Scientist: The target is Cmr5, a protein associated with type III-B CRISPR systems, from an Acidobacteriota bacterium. The sequence may cover just one domain. The site is a helical surface together with the loop that ends the chain.

Target sequence: MRNLAQKRARFALECVQEANRDLNETELEKFSSFAAGSPSVILQNGFGQALVFWLSKGKSRHLKVYDALGKWLKEQGFLKAFNADRRVELIEELCEMDQRKYLAAQKESLAFLEWYKRFANSNLGG

Starting nanobody: QVQLVESGGGLVQAGDSLRLSCAASGRTDSLLTMGWFRQAPGKERERVASIWIEYDSTDYADSVKGRFTISRDNAKRTLYLQMNTLKPEDTAVYYCAAKDDSGRLYWGQGTQVTVSS

Modelled complex:
Amino acid sequence: MRNLAQKRARFALECVQEANRDLNETELEKFSSFAAGSPSVILQNGFGQALVFWLSKGKSRHLKVYDALGKWLKEQGFLKAFNADRRVELIEELCEMDQRKYLAAQKESLAFLEWYKRFANSNLGG
Amino acid sequence: QVQLVESGGGLVQAGDSLRLSCAASGRTDSLLTMGWFRQAPGKERERVASIWIEYDSTDYADSVKGRFTISRDNAKRTLYLQMNTLKPEDTAVYYCAAKDDSGRLYWGQGTQVTVSS
Repeated sequence: MRNLAQKRARFALECVQEANRDLNETELEKFSSFAAGSPSVILQNGFGQALVFWLSKGKSRHLKVYDALGKWLKEQGFLKAFNADRRVELIEELCEMDQRKYLAAQKESLAFLEWYKRFANSNLGG
Repeated sequence: QVQLVESGGGLVQAGDSLRLSCAASGRTDSLLTMGWFRQAPGKERERVASIWIEYDSTDYADSVKGRFTISRDNAKRTLYLQMNTLKPEDTAVYYCAAKDDSGRLYWGQGTQVTVSS
């Protein structure tokens, strides 16, 4: 049985392993660099604005971070659904959250990204 | 600060097995990942297998899945690659690699594996 911190770490590692399978070496290098700064984008710009920005830029590195968060937030019960074919639905659900739930989702996303960036930066690929 | 030395390469026939070893020395407690890469003549170096040490979580290239197994002996600070059902296309120089908690990447000198048909 794993506690929340262990579940968060394992899930983040699995998402990095998915990036290893999906991205070539050049893309992995850019992904690792982007992942390292991803918590700061949320802290400096706001949670919803960071997600909108990543979706609008749409490069593989942005979408990998976006999708990892969407999957994790769904796993943790913050989202009713997440589907990479309809990414905008994540933002739509956030817009409908009350303030308490929104701030909890933001806090959880930041905690997840600390593990995610650690694994992305220790990856041998890229 | 970290030295990696490969051994166990050689000339074998298709269908044979080999086990590669990578001895790690120096400040090995800071290592987060280790893995094996290979480079065939005229080709770019490619990742064969890797492991996140603390989590025993592994990745394999599609071309070796089911045939190769990466493992580690913590007490001996040794990384292994068990290579089963070898094919001529597995012929390459195999390199051990490791990455520490600062992102520094270390390479071994390589060991030749040649698989004849």

Numbering runs sequentially along each chain, without an antibody scheme. How does the binder sit?

Colleague: The binder's Trp52 and Tyr55, in CDR2, lie against the target's Leu13 and Phe119, while binder residues 57 to 59 hydrogen-bond to the target's Gln17 and Asn20. The binder's Thr33, Phe37 and Lys99 gather around the target's Leu124, in the loop. Every structure and every effect on binding here is a computational prediction, not a measurement.

Scientist: Call the best design so far the template. If the first candidate changes the binder's Thr33 to Gln, in CDR1, does it lose grip?

Colleague: Yes, its predicted grip loosens sharply. Thr33 hydrogen-bonds to the backbone of the target's Ser122 and rests against Ser122 and Leu124. With Gln, no reliable pose emerges. The longer side chain may overshoot a close backbone partner.

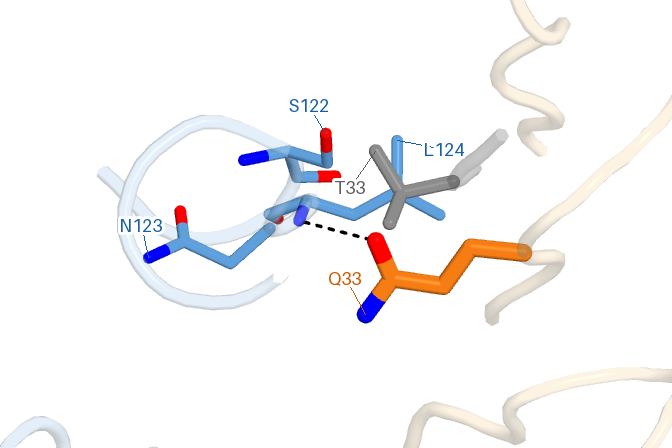
Thr33 to Gln near the target's Ser122, Asn123 and Leu124, with the old side chain gray, the new one orange and target residues blue. Dashes in these pictures mark polar contacts in a single prediction; the discussion ignores those that don't recur across predictions.

Scientist: How does Asp100 to Ser, in CDR3, alter the interaction?

Colleague: The predicted interaction is greatly diminished. Asp100 has no consistent contact with the target, yet the Ser candidate cannot be placed confidently. Contacts don't explain this; perhaps the aspartate supports the shape of CDR3.

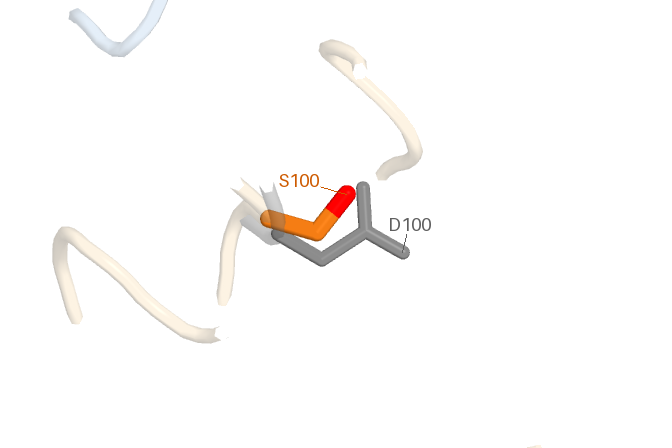
Asp100 to Ser, with no target residue close enough to draw.

Scientist: What is the impact of Ser50 to Arg, in CDR2?

Colleague: Predicted binding strength falls steeply. Ser50 just brushes the target's Leu124, and with Arg the binding arrangement becomes uncertain. A long, charged side chain probably fits badly beside that leucine.

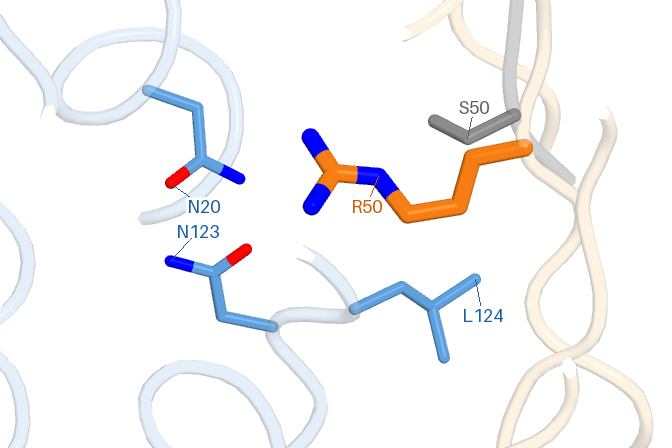
Ser50 to Arg near the target's Asn20, Asn123 and Leu124.

Scientist: With Leu32 to Ala, in CDR1, does the binder hold on any differently?

Colleague: Yes, it is predicted to hold on better. Leu32 leans on the target's Ser122, which Ala only grazes, but the binder's Trp52 gains contact with the target's Val16. Trimming the leucine may let the binder settle more snugly against the helix. This candidate becomes the template.

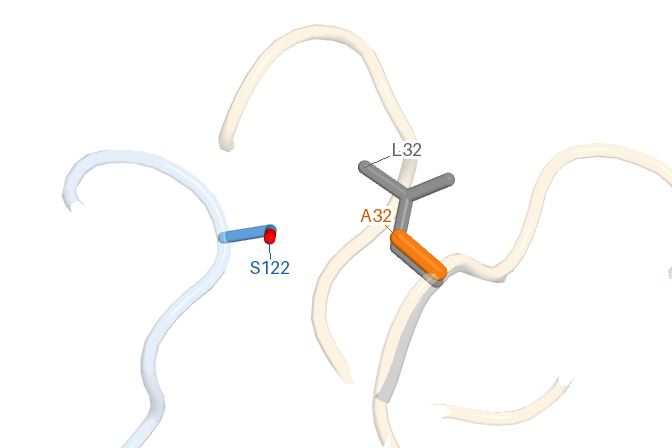
Leu32 to Ala beside the target's Ser122.

Scientist: Would Ser102 to Asp, in CDR3, loosen the grip?

Colleague: Yes, the modelled grip loosens. Both residues make only glancing contact with the target's Asn121, so the contacts offer no explanation. A negative charge may be unwelcome here.

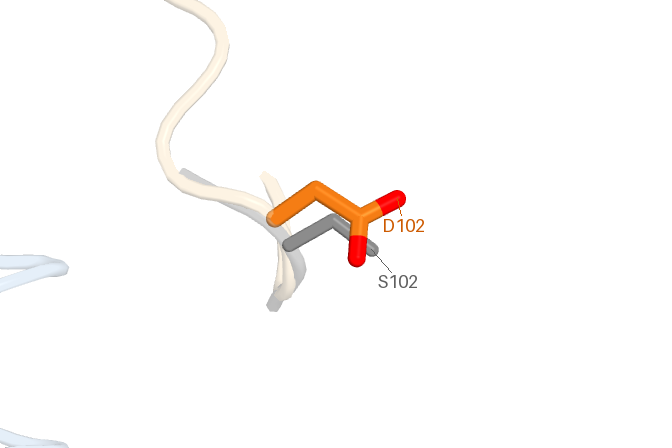
Ser102 to Asp, with no target residue close enough to draw.

Scientist: What does Met34 to Phe, in CDR1, do to the interaction?

Colleague: It is greatly diminished in the prediction. Either side chain hardly reaches the target's Leu124, but the surroundings shift. The binder's Glu54 gains a salt bridge to the target's Arg118 and contact with Phe119, while the binder's Thr33 stops packing on the target's Ser122 and Tyr55 comes off the target's Phe119. Position 34 usually faces a nanobody's core, so the replacement may distort the support beneath the loops.

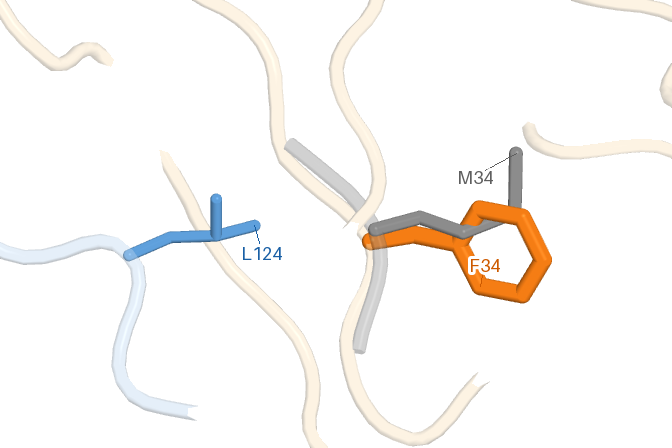
Met34 to Phe near the target's Leu124.

Scientist: How does Ser50 to Trp affect binding strength?

Colleague: Predicted strength decreases. In this template, Ser50 sits against the target's Leu124. Trp keeps that contact, reaches the target's Asn20 and hydrogen-bonds to Asn123. The binder's Arg47 also gains a salt bridge to the target's Glu25 and contact with Gly125. However, Trp52 loses the target's Val16. Taken with the Arg candidate, this suggests that bulk at position 50 disturbs the fit, even when it adds contacts.

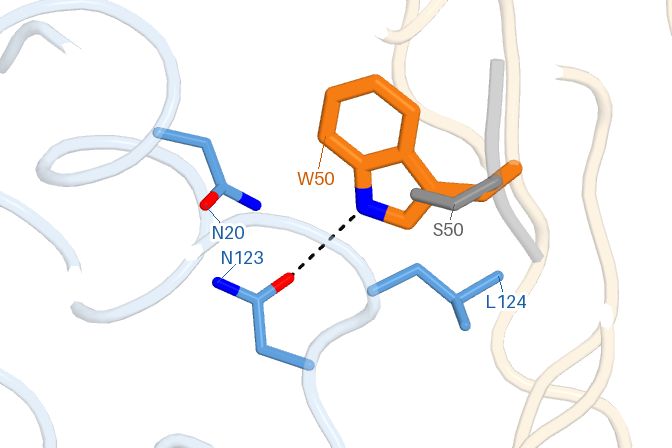
Ser50 to Trp among the target's Asn20, Asn123 and Leu124.

Scientist: If we swap Gly35 to Ser, in CDR1, does the hold change?

Colleague: Yes, the binder is predicted to lose much of its hold. Gly35 lies at the fringe of the target's Leu124, and Ser yields no dependable pose. Having no side chain, glycine may leave room that the leucine needs.

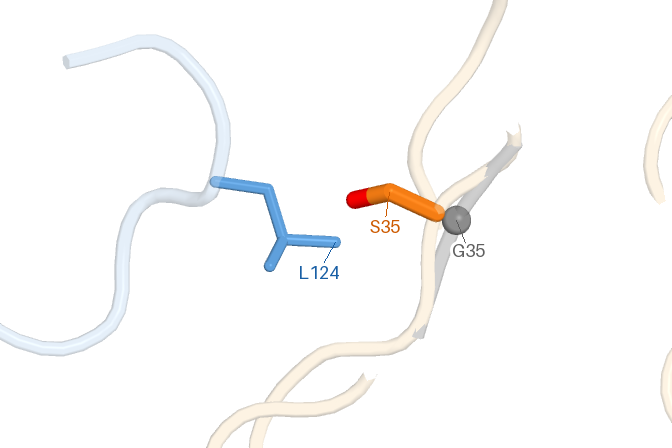
Gly35 to Ser, laid onto the earlier design's pose, near the target's Leu124.

Scientist: Would Ala97 to Ile, at the base of CDR3, cost any grip?

Colleague: Yes, the computed grip loosens considerably. Ile, like Ala, only skims the target's Leu124. The binder's Asp59 gains a salt bridge to the target's Arg21, but Trp52 loses the target's Val16 and Phe119, and the binder's Thr58 loses its backbone hydrogen bond to the target's Gln17. The branched side chain may nudge the binder out of register.

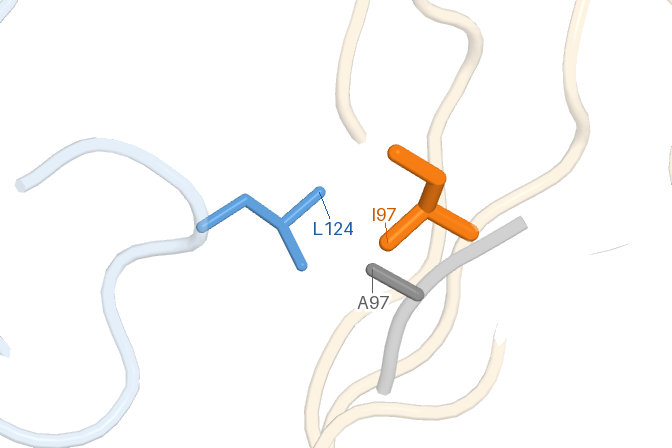
Ala97 to Ile near the target's Leu124.

Scientist: How does Thr33 to Asn alter the interaction?

Colleague: The predicted interaction is essentially unaltered. Asn keeps the hydrogen bond to the target's Ser122 backbone and the contact with Leu124. It no longer packs on Ser122, and the binder's Trp52 loses its hydrogen bond to that residue. Asn is one carbon shorter than Gln, so a short polar group seems to suit this spot. The template keeps Thr.

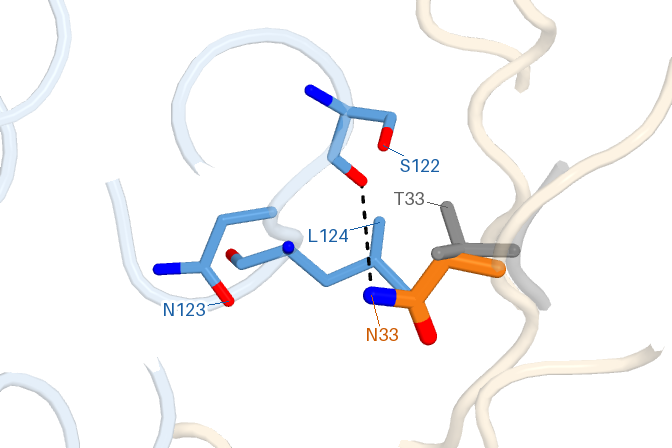
Thr33 to Asn near the target's Ser122, Asn123 and Leu124.

Scientist: What is the impact of Tyr55 to Ile, in CDR2?

Colleague: Predicted binding strength drops a long way. Ile still meets the target's Leu13 and Phe119, as Tyr does, and adds a backbone hydrogen bond to Arg10. The binder's Arg47 picks up the target's Gly125 and Gly126, and Glu54 picks up the target's Trp115. But Trp52 loses the target's Val16 and Asn123, and the binder's Ser57 loses its hydrogen bond to the target's Gln17. Hydrophobicity alone seems insufficient; the flat ring may set how CDR2 lies.

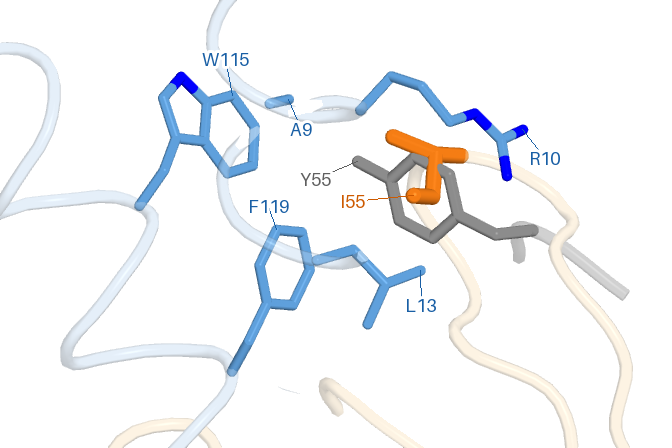
Tyr55 to Ile near the target's Ala9, Arg10, Leu13, Trp115 and Phe119.

Scientist: And with Tyr55 to Asp, does the binder hold on differently?

Colleague: Yes, its modelled hold is far weaker. The ring that covers the target's Leu13 and Phe119 is gone, and no trustworthy pose remains. A short, charged group is probably a poor partner for that greasy patch.

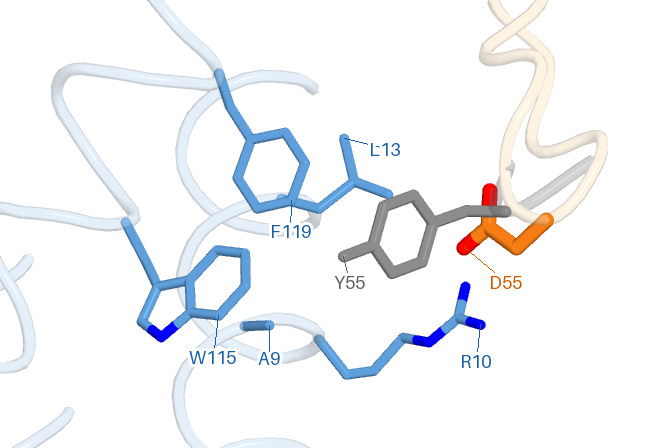
Tyr55 to Asp, laid onto the earlier design's pose, near the target's Ala9, Arg10, Leu13, Trp115 and Phe119.

Scientist: Would Ser102 to Arg loosen the grip?

Colleague: No, the expected grip stays about the same. Arg, like Ser, scarcely touches the target's Asn121. The position seems to have room, which points to charge more than size as the trouble with Asp. The template keeps Ser.

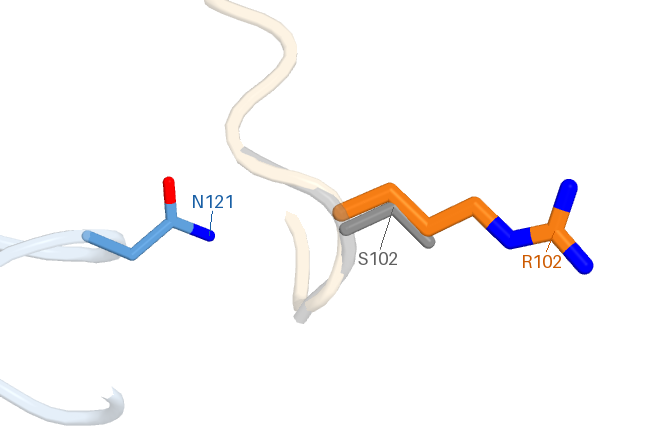
Ser102 to Arg near the target's Asn121.

Scientist: How does Tyr55 to Lys change the interaction?

Colleague: The computed interaction is greatly diminished. Tyr's packing against the target's Leu13 and Phe119 gives way to an uncertain pose. With both charges and an aliphatic side chain faring badly, the aromatic ring looks like the important feature.

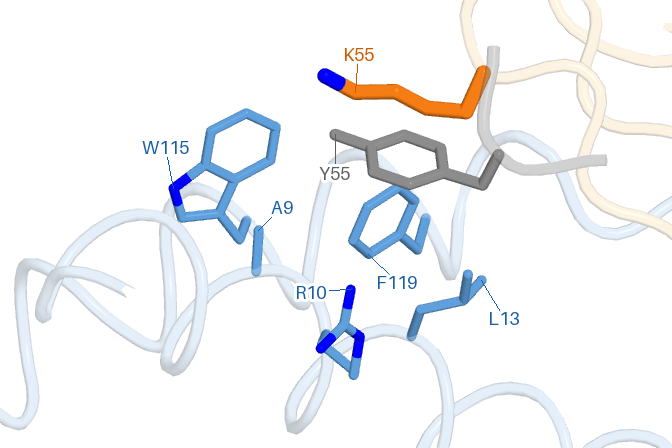
Tyr55 to Lys near the target's Ala9, Arg10, Leu13, Trp115 and Phe119.

Scientist: What does Thr33 to Ile do to binding strength?

Colleague: It decreases sharply in the prediction, and the candidate has no convincing pose. Ile is branched like Thr, but it is larger and lacks the hydroxyl that can bond to the target's Ser122 backbone. Together with Gln and Asn, this suggests the position needs both compactness and polarity.

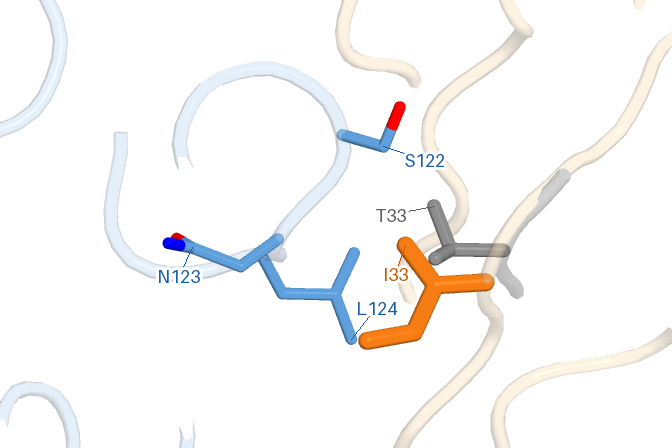
Thr33 to Ile near the target's Ser122, Asn123 and Leu124.

Scientist: If we swap Met34 to Leu, is the hold any different?

Colleague: Yes, the predicted hold is much poorer. Leu has the same faint contact with the target's Leu124, so the interface doesn't account for it. Since Phe also fares badly, methionine's flexible, unbranched shape may matter inside the binder.

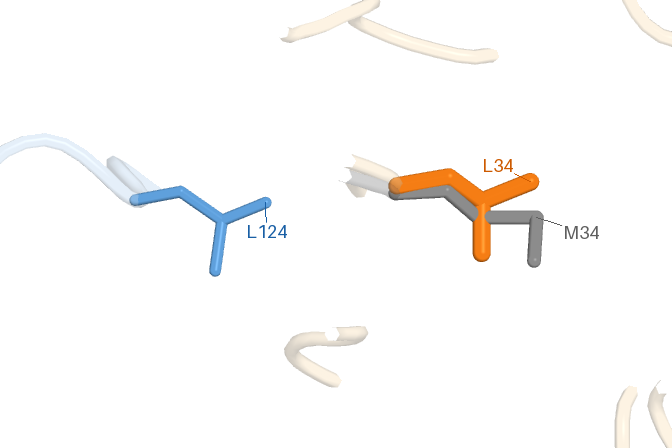
Met34 to Leu near the target's Leu124.

Scientist: Would Leu105 to Arg, in CDR3, lose grip on the target?

Colleague: No, its predicted grip tightens. Leu105 is barely within reach of the target's Leu124, whereas Arg packs against it and hydrogen-bonds to its backbone. The binder's Arg47 also gains a salt bridge to the target's Glu25, and Lys99 gains packing with the target's Asn123. Arginine's long stem and hydrogen-bond donors plausibly suit a loop offering both a leucine and exposed carbonyls. This candidate, still carrying Ala32, becomes the template.

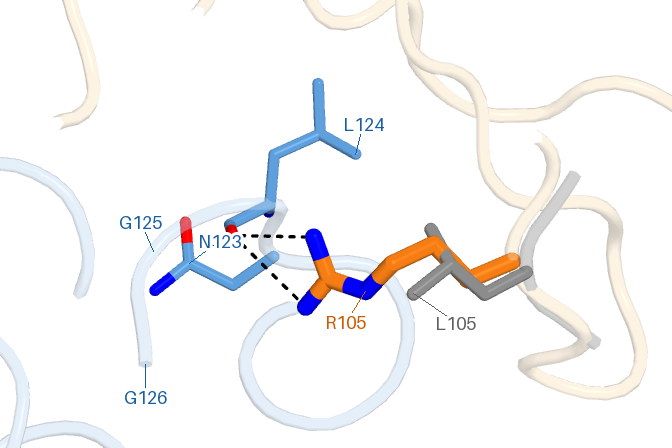
Leu105 to Arg near the target's Asn123, Leu124, Gly125 and Gly126.

Scientist: How does Asp56 to Gly, in CDR2, alter the interaction?

Colleague: The predicted interaction is enhanced. Neither residue keeps contact with the target, and the binder's Trp52 even loses its hydrogen bond to the target's Ser122, so contacts don't explain the gain. Glycine may ease the turn next to Tyr55. The mutation joins the template.

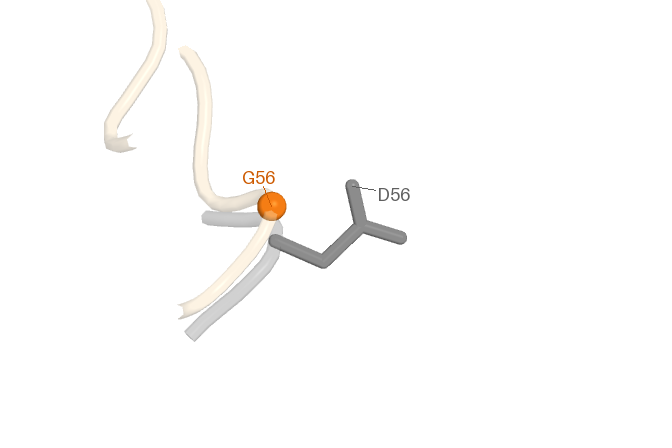
Asp56 to Gly, with no target residue close enough to draw.

Scientist: Which design is best overall?

Colleague: The one combining Leu32 to Ala, Leu105 to Arg and Asp56 to Gly. It has a confidently modelled interface and is predicted to bind far better than the start.

Final sequence: QVQLVESGGGLVQAGDSLRLSCAASGRTDSLATMGWFRQAPGKERERVASIWIEYGSTDYADSVKGRFTISRDNAKRTLYLQMNTLKPEDTAVYYCAAKDDSGRRYWGQGTQVTVSS

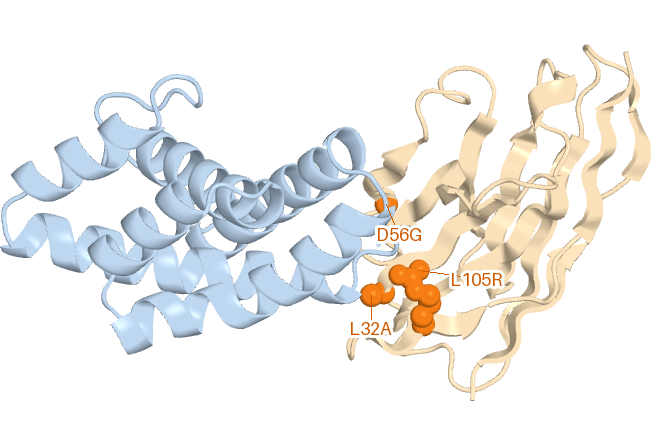
The whole final complex, with the target pale blue, the binder pale orange and side chains that differ from the start as orange spheres.

Scientist: So what does this target want from a binder?

Colleague: On the helical surface, the predictions favor aromatic cover. The binder's Trp52 and Tyr55 lie over the target's Leu13 and Phe119, with Trp52 also reaching Val16. Alongside, the binder's Thr58 backbone hydrogen-bonds to the target's Gln17, Asp59 bonds to the target's Gln17 and Asn20, and Arg47 pairs with the target's Glu25.

At the loop, they favor space for the target's Leu124 and hydrogen bonds to the backbone around it. That means the binder's Phe37 against the leucine, small residues at 35, 50 and 97, a short polar residue at 33, and the long donors Lys99 and Arg105.

Elsewhere on the binder, they favor Ala32 and Gly56, and keeping Met34 and Asp100 despite their lack of substantial contact. They argue against crowding the target's Leu124, giving up the ring at binder position 55, or placing Asp at 102. New contacts alone are a poor guide, since several candidates gain a salt bridge and are still predicted to bind worse as their aromatic packing slips.